# Fitting a minibinder to a response regulator domain

An oily patch bordered by charged and polar groups poses a double problem: a binder has to cover the greasy side chains without stranding their neighbors, which give up water as the proteins meet. This site, on a response regulatory domain-containing protein from unclassified Chloroflexota, presented that mixture, with leucine, valine, methionine and proline near glutamate, asparagine and lysine. All structures and binding outcomes here came from computation, not from experiment.

Target sequence: MVSLFLFWVEMRVVVFTGSRELSQNISLVLKMRWPELSLIEVSEAREAIELIHRQSPHVVILHFHPDAGDCPDLISQIRSFSDVPIIVLSKSQDVMDKVRVLEMGADDWIDPSSVPMEFIAKVNAILRRCPPTIITPSPLSSVAD

Starting binder: QLSREERRRLLKRFKRNHGDKKKQIEKRIKKYKSNGDPDNKEQLQWMKSLYEYFTRRNEAILKELQKQ

Backbone model:
């Protein structure tokens, strides 16, 4: 019903991960809901920073590994120049990891093993607060009087 | 309010996307079942949950679009 025109929203997403399979699964679930989504996978922090600056993505997804240690630093670097929505994906069971990333400026945290509907719901919530540029469903044939 | 032509175009794009993504999910489910890798158990359940959500939601949308 009302959400039909949301299918035609152009959305740019940057996924920071070393896992090709995770990136492909994220792409699959998001493109089912937003078919016009553009997703770019990066695995290097400096490339992620450059891409966020140049492309102005609507959502950044950071795959946080507790052993890597780079995710809080990356969040801080992004926040020095952008308020882009940041969702952290992590299986960490340490509550202090969650607190740390949120304090550094992440907007949300998702366990990647949770149901995919939680992922869609959280992205929807972000889009309500920070709407992307809307592509009307049929701008060539739509004429308002 | 969408015109009849706009509604037809949306239905066509929606059907194509629904069919393509359904096949992709089914392929991944088969992949995770046949691999025998214990790590695939979590991924398999994740994909099954997605398949169930996707088919229920999209079939309801298709019915609504086809009422005219």

The binder had 68 residues and two helices. Each step made one or more replacements in the working design, the best one so far, and was judged against it. Replaced residues always belong to the binder, and the residues they touched belong to the target.

Step 1. The first variant put aspartate in place of Asn17, arginine in place of Lys31, asparagine in place of Tyr32 and tyrosine in place of Leu50. Asn17 had rested on the target's Pro35, Lys31 had grazed Glu21, Tyr32 had hydrogen-bonded to Glu21, and Leu50 had covered Val29, Met32 and Pro116. The set was predicted to diminish binding sharply. No reliable pose emerged, so crowding at position 50 was only one possible cause.

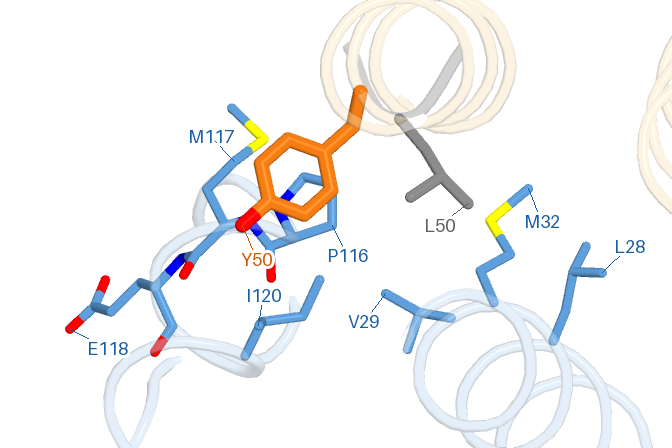
Tyrosine in place of Leu50 near the target's Val29, Met32 and Pro116, with the old side chain gray, the new one orange and target residues blue. Each close-up shows one of several predicted models, with close polar atoms joined by dashes; only those that persist from model to model count as bonds in the text.

Step 2. Alanine went in place of Glu64, which had no lasting contact with the target. Predicted binding was essentially unchanged. Alanine made no steady contact either, and the starting binder remained the working design.

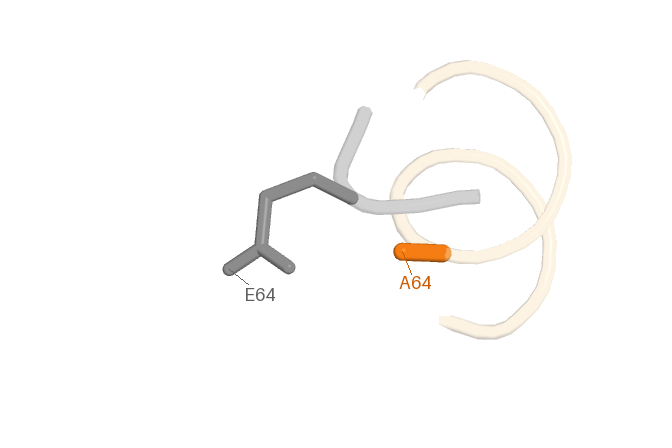
Alanine in place of Glu64, with no target residue close enough to show.

Step 3. Threonine in place of Ser49 came with leucine in place of Tyr53; the old residues had lain against the target's Pro116 and Met117, respectively. The calculation strongly disfavored the pair. It could not place the binder dependably, leaving no contacts to explain why.

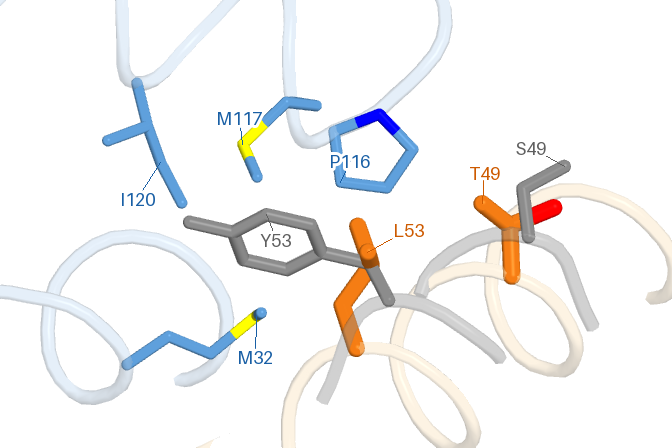
Leucine in place of Tyr53 and threonine in place of Ser49, near the target's Pro116 and Met117.

Step 4. This variant had lysine in place of Asn17, phenylalanine in place of Lys21, valine in place of Glu42 and arginine in place of Tyr53. The originals had met, in order, the target's Pro35, a patch of Leu28, Lys31 and Met32, Lys91 through a salt bridge, and Met117. The combination was computed to be unfavorable, and its pose was uncertain. Removing an acid while adding arginine may have suited the target's nearby positive charges poorly.

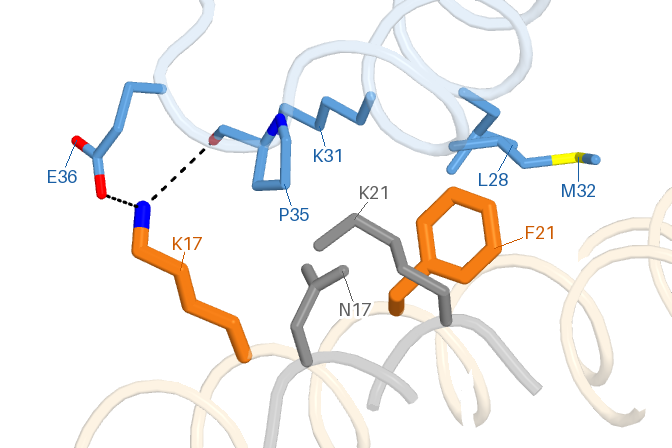
Phenylalanine in place of Lys21 and lysine in place of Asn17, near the target's Leu28, Lys31, Met32 and Pro35.

Step 5. Valine in place of Arg13, which had leaned on the target's Trp8, accompanied tyrosine in place of Leu50 at the oily patch. Together they were predicted to diminish binding, again without a trustworthy pose. A second setback involving Tyr50 cast suspicion on that large, polar-tipped ring without isolating it.

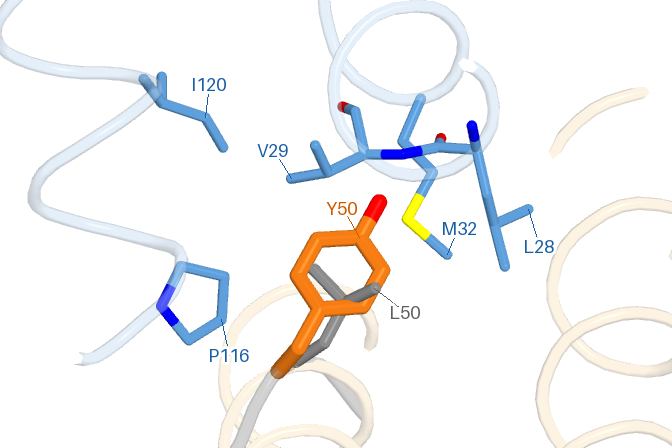
Tyrosine in place of Leu50, near the target's Val29, Met32 and Pro116.

Step 6. Next came methionine in place of Phe14, valine in place of Asn17, lysine in place of Gln43 and leucine in place of Trp46. The first three had touched the target's Phe7, Pro35 and, lightly, Glu21. Trp46 had packed against Asn25, Val29 and Pro116 and hydrogen-bonded to the backbone of Pro112 and Ser114. The result was computed to be highly unfavorable, with no settled pose. Leucine cannot donate tryptophan's side-chain hydrogen bond, one plausible cost.

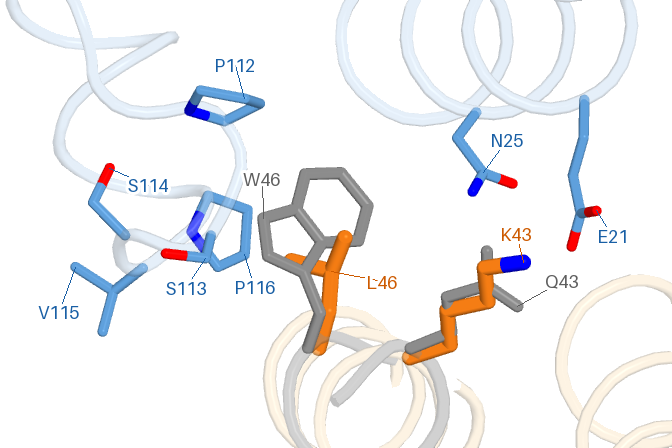
Leucine in place of Trp46 and lysine in place of Gln43, near the target's Glu21, Asn25, Ser114 and Pro116.

Step 7. The variant carried methionine in place of Arg13, isoleucine in place of Arg28, phenylalanine in place of Leu50 and tryptophan in place of Phe54. Arg13 had touched the target's Trp8, Arg28 had hydrogen-bonded to Gln24 and Asn25, and the other two had shared Met32. The calculation heavily disfavored it and found no convincing pose. Lost hydrogen bonds or excess bulk around Met32 could have been responsible.

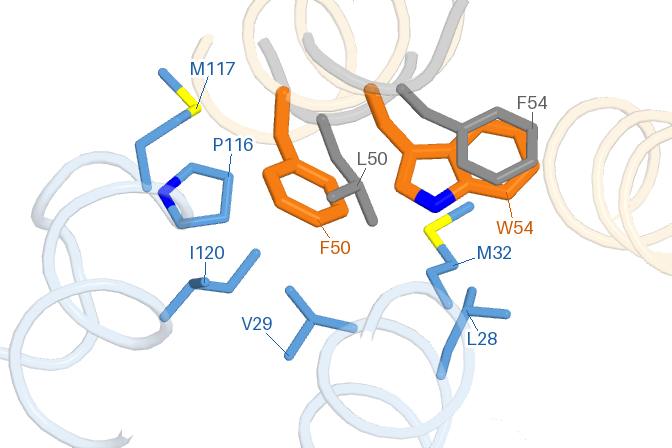
Phenylalanine in place of Leu50 and tryptophan in place of Phe54, near the target's Val29 and Met32.

Step 8. Threonine went in place of Met47, which had lain across the target's Asn25 and Leu28. This alone was predicted to diminish binding greatly, and the pose became unreliable. Short, branched threonine probably lacked methionine's reach, and it is also less comfortable in a helix.

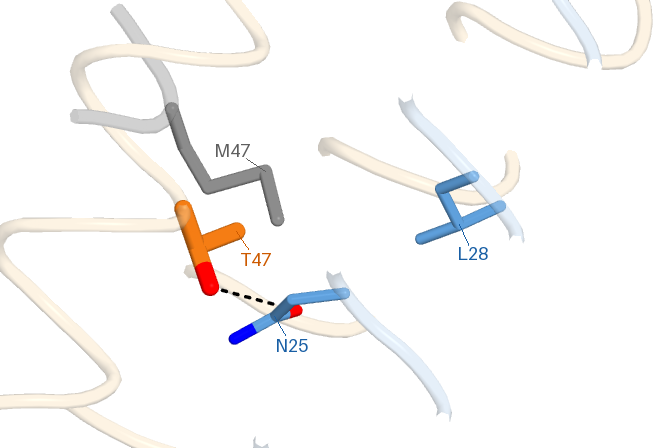
Threonine in place of Met47, beside the target's Asn25 and Leu28.

Step 9. Aspartate in place of Ile25 joined asparagine in place of Tyr32, valine in place of Trp46 and valine in place of Leu50. Tyr32 had bonded to the target's Glu21, while the others had covered Leu28, Val29, Met32 and Pro116 between them. The change was computed to be very unfavorable, with no credible pose. It likely stripped away too much oily surface while putting a charge beside the patch.

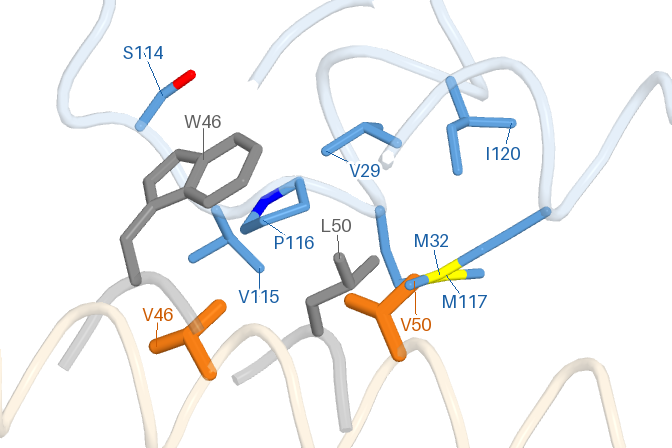
Valine in place of both Trp46 and Leu50, near the target's Val29, Met32 and Pro116.

Step 10. Here lysine stood in place of Arg13, glycine in place of Gln24, aspartate in place of Tyr32 and alanine in place of Glu42. Their predecessors had contacted the target's Trp8, Leu28, Glu21 and Lys91, respectively. The calculation strongly disfavored the set and left its position unresolved. Aspartate may have repelled Glu21, and alanine could not keep the salt bridge to Lys91.

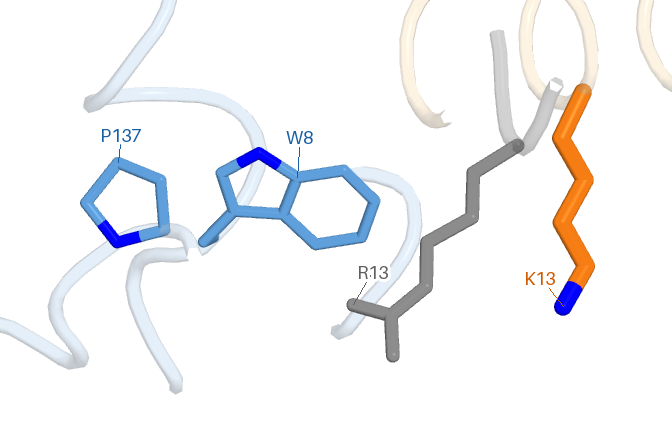
Lysine in place of Arg13, near the target's Trp8 and Pro137.

Step 11. Lysine went in place of Arg28, the hydrogen-bond partner of the target's Gln24 and Asn25. The replacement was predicted to boost binding and entered the working design. Lysine kept both bonds and also packed against the target's Leu28. Its slimmer chain apparently suited this boundary between polar and oily surface.

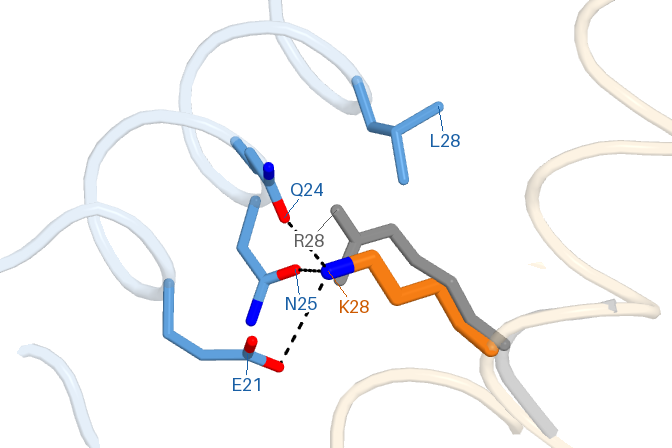
Lysine in place of Arg28, among the target's Glu21, Gln24, Asn25 and Leu28.

Step 12. Glutamine in place of Lys31 was paired with phenylalanine in place of Tyr32. In the working design, Lys31 had formed a salt bridge with the target's Glu21, and Tyr32 had hydrogen-bonded to Glu21 and Asn25. The pair was computed to be unfavorable. Neither newcomer held a steady contact, and the binder's Lys28 lost its bond to Gln24, suggesting that the charge, the hydroxyl or both had secured this polar edge.

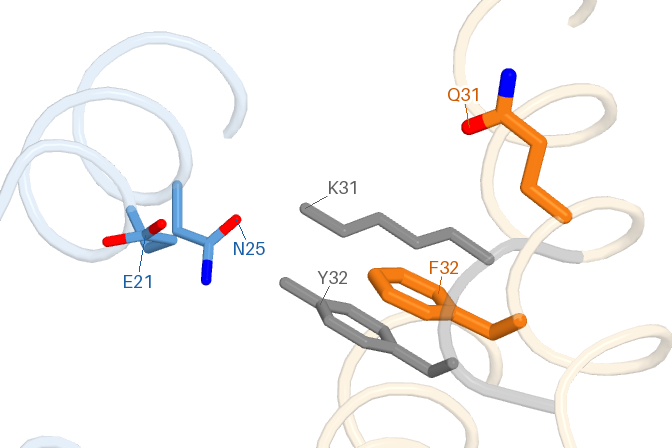
Phenylalanine in place of Tyr32 and glutamine in place of Lys31, near the target's Glu21 and Asn25.

Step 13. Glutamine in place of Leu2 came with serine in place of Asn58. Leu2 had touched the target's Phe5, while Asn58 had only brushed Phe7 and Met32. The calculation was about neutral, and the working design stayed. Neither new residue engaged the target consistently, so the old contacts were probably dispensable.

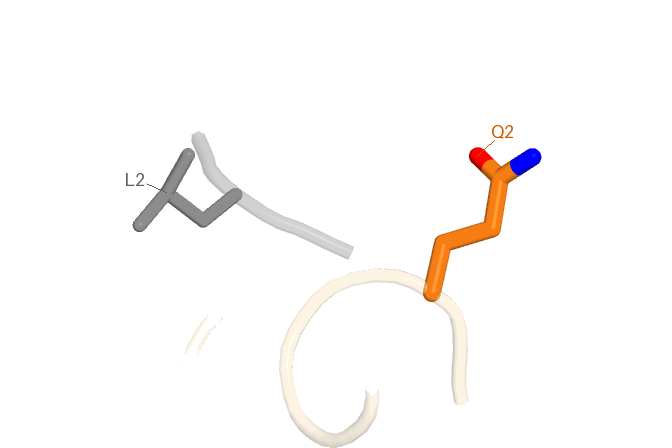
Glutamine in place of Leu2, with no target residue near enough to draw.

Step 14. Leucine went in place of Lys21, which had rested on the target's Lys31 and Met32, and alanine in place of Glu64, which had skimmed Met1. The calculation favored the pair, and both were kept. The pose shifted, with Leu21 against the target's Lys31 and the binder's Tyr53 reaching Met32. Since Ala64 had been neutral earlier, leucine was the likelier contributor, perhaps by removing a positive charge beside a target lysine.

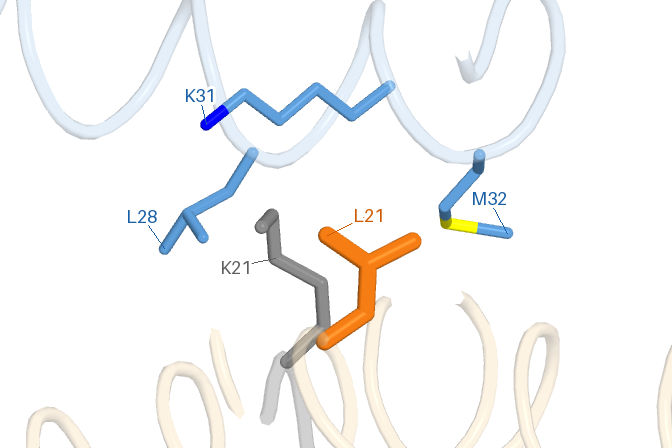
Leucine in place of Lys21, near the target's Leu28, Lys31 and Met32.

Step 15. This step put valine in place of Leu2, methionine in place of Arg13, valine in place of Leu50 and threonine in place of Phe54. The first two had touched the target's Phe5 and Trp8, and the last two had shared Met32. The set was predicted to diminish binding. Met13 and Thr54 kept their partners, but Val2 lost Phe5 and Val50 no longer reached Met32, possibly leaving the central patch underfilled.

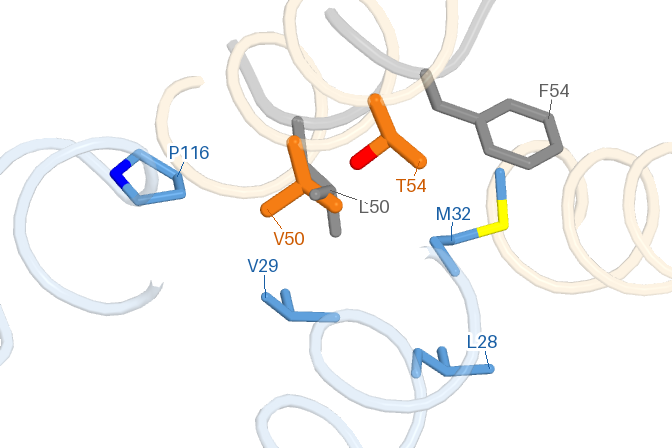
Valine in place of Leu50 and threonine in place of Phe54, near the target's Val29, Met32 and Pro116.

Step 16. Histidine in place of Asn17 came with glutamine in place of Ser49, alanine in place of Tyr53 and isoleucine in place of Leu65. Asn17 had grazed the target's Pro35, Ser49 had touched Pro116, Tyr53 had covered Met32, Met117 and Ile120, and Leu65 had no steady partner. The set was computed to be favorable and was carried forward. His17 hydrogen-bonded to the backbone of the target's Lys31 and packed against that residue and Pro35, while Ile65 reached Leu4. Gln49 retained Pro116 and Ala53 retained Met117. The added contacts may have helped, though none was tested separately.

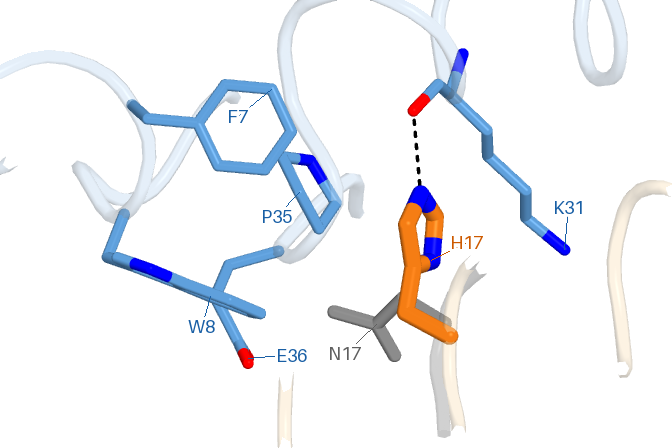
Histidine in place of Asn17, near the target's Lys31, Pro35 and Glu36.

Step 17. Valine went in place of Leu2, glutamine in place of Lys31, leucine in place of Tyr32 and methionine in place of Leu50. Leu2 had touched the target's Phe5, Lys31 and Tyr32 had held Glu21, and Leu50 had spanned Leu28, Val29, Met32 and Pro116. A large drop in binding was predicted. Met50 preserved those partners, but the other three lost their contacts, and the binder's Lys28 let go of Asn25 and Leu28. As in step 12, the polar edge seemed the likeliest casualty.

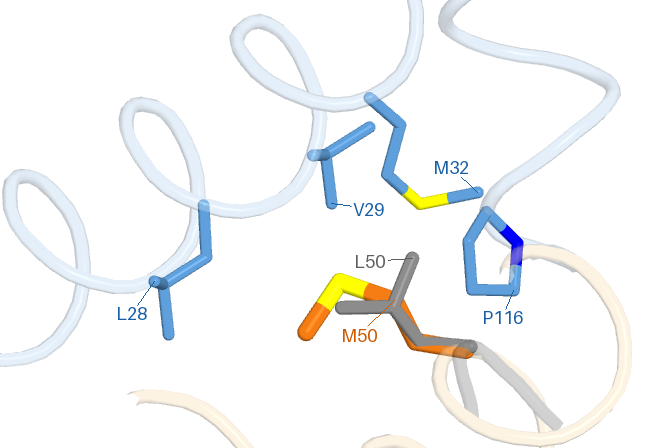
Methionine in place of Leu50, among the target's Leu28, Val29, Met32 and Pro116.

Step 18. Methionine in place of Leu10 joined glycine in place of Gln24, serine in place of Phe54 and valine in place of Ile61. Leu10 had touched the target's Trp8 and Leu140, and the others Leu28, Met32 and Phe7, respectively. The calculation favored the set, which was kept. Met10 retained Leu140, Ser54 still met Met32, and Gly24 and Val61 made only glancing contact. The binder's Ala64 and Gln68 reached Leu4. Smaller side chains may have let the helices settle differently, but the contacts did not clearly explain the gain.

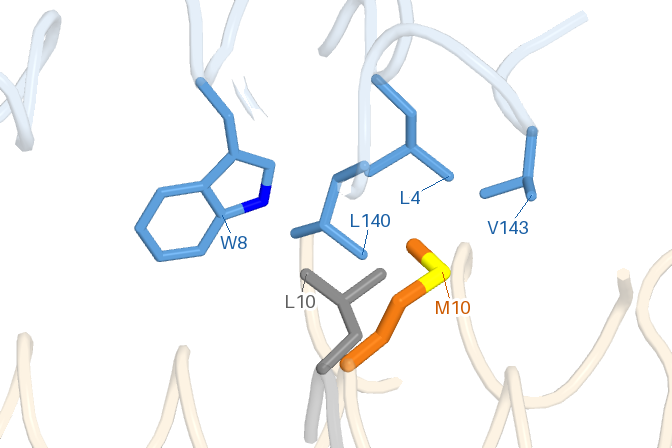
Methionine in place of Leu10, near the target's Leu4, Trp8 and Leu140.

That variant was the best overall, combining steps 11, 14, 16 and 18. It was predicted to bind far better than the starting binder, with a confidently modelled interface.

Final binder: QLSREERRRMLKRFKRHHGDLKKGIEKKIKKYKSNGDPDNKEQLQWMKQLYEASTRRNEAVLKAIQKQ

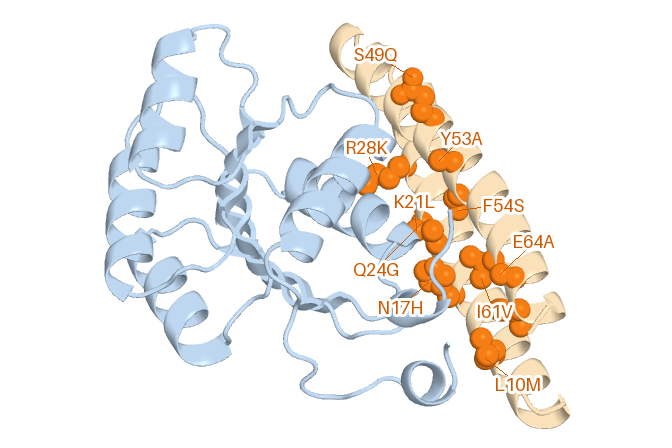
The final complex, with the target pale blue, the binder pale orange and side chains that differ from the start as orange spheres.

For this target, the predictions favored an oily center made of the binder's Trp46, Met47 and Leu50, covering the target's Leu28, Val29, Met32 and Pro116, with tryptophan also bonding to the Ser114 backbone. Only Met47 was tested alone, but every variant that altered any of the three fared worse. Neighboring positions 53 and 54 accepted small side chains.

At the polar edge, the predictions favored the binder's Lys28, Lys31 and Tyr32, offering positive charge and hydrogen-bond donors to the target's Glu21, Gln24 and Asn25. Binder Glu42 supplied an acid for the target's Lys91. The favored combinations also placed leucine at binder position 21, histidine at 17 and the binder's tail against the target's Leu4. The changes to avoid, on this computed evidence, were shortening Met47 to threonine and, less certainly, shrinking Trp46, resizing Leu50 or taking away the partners of the target's Glu21.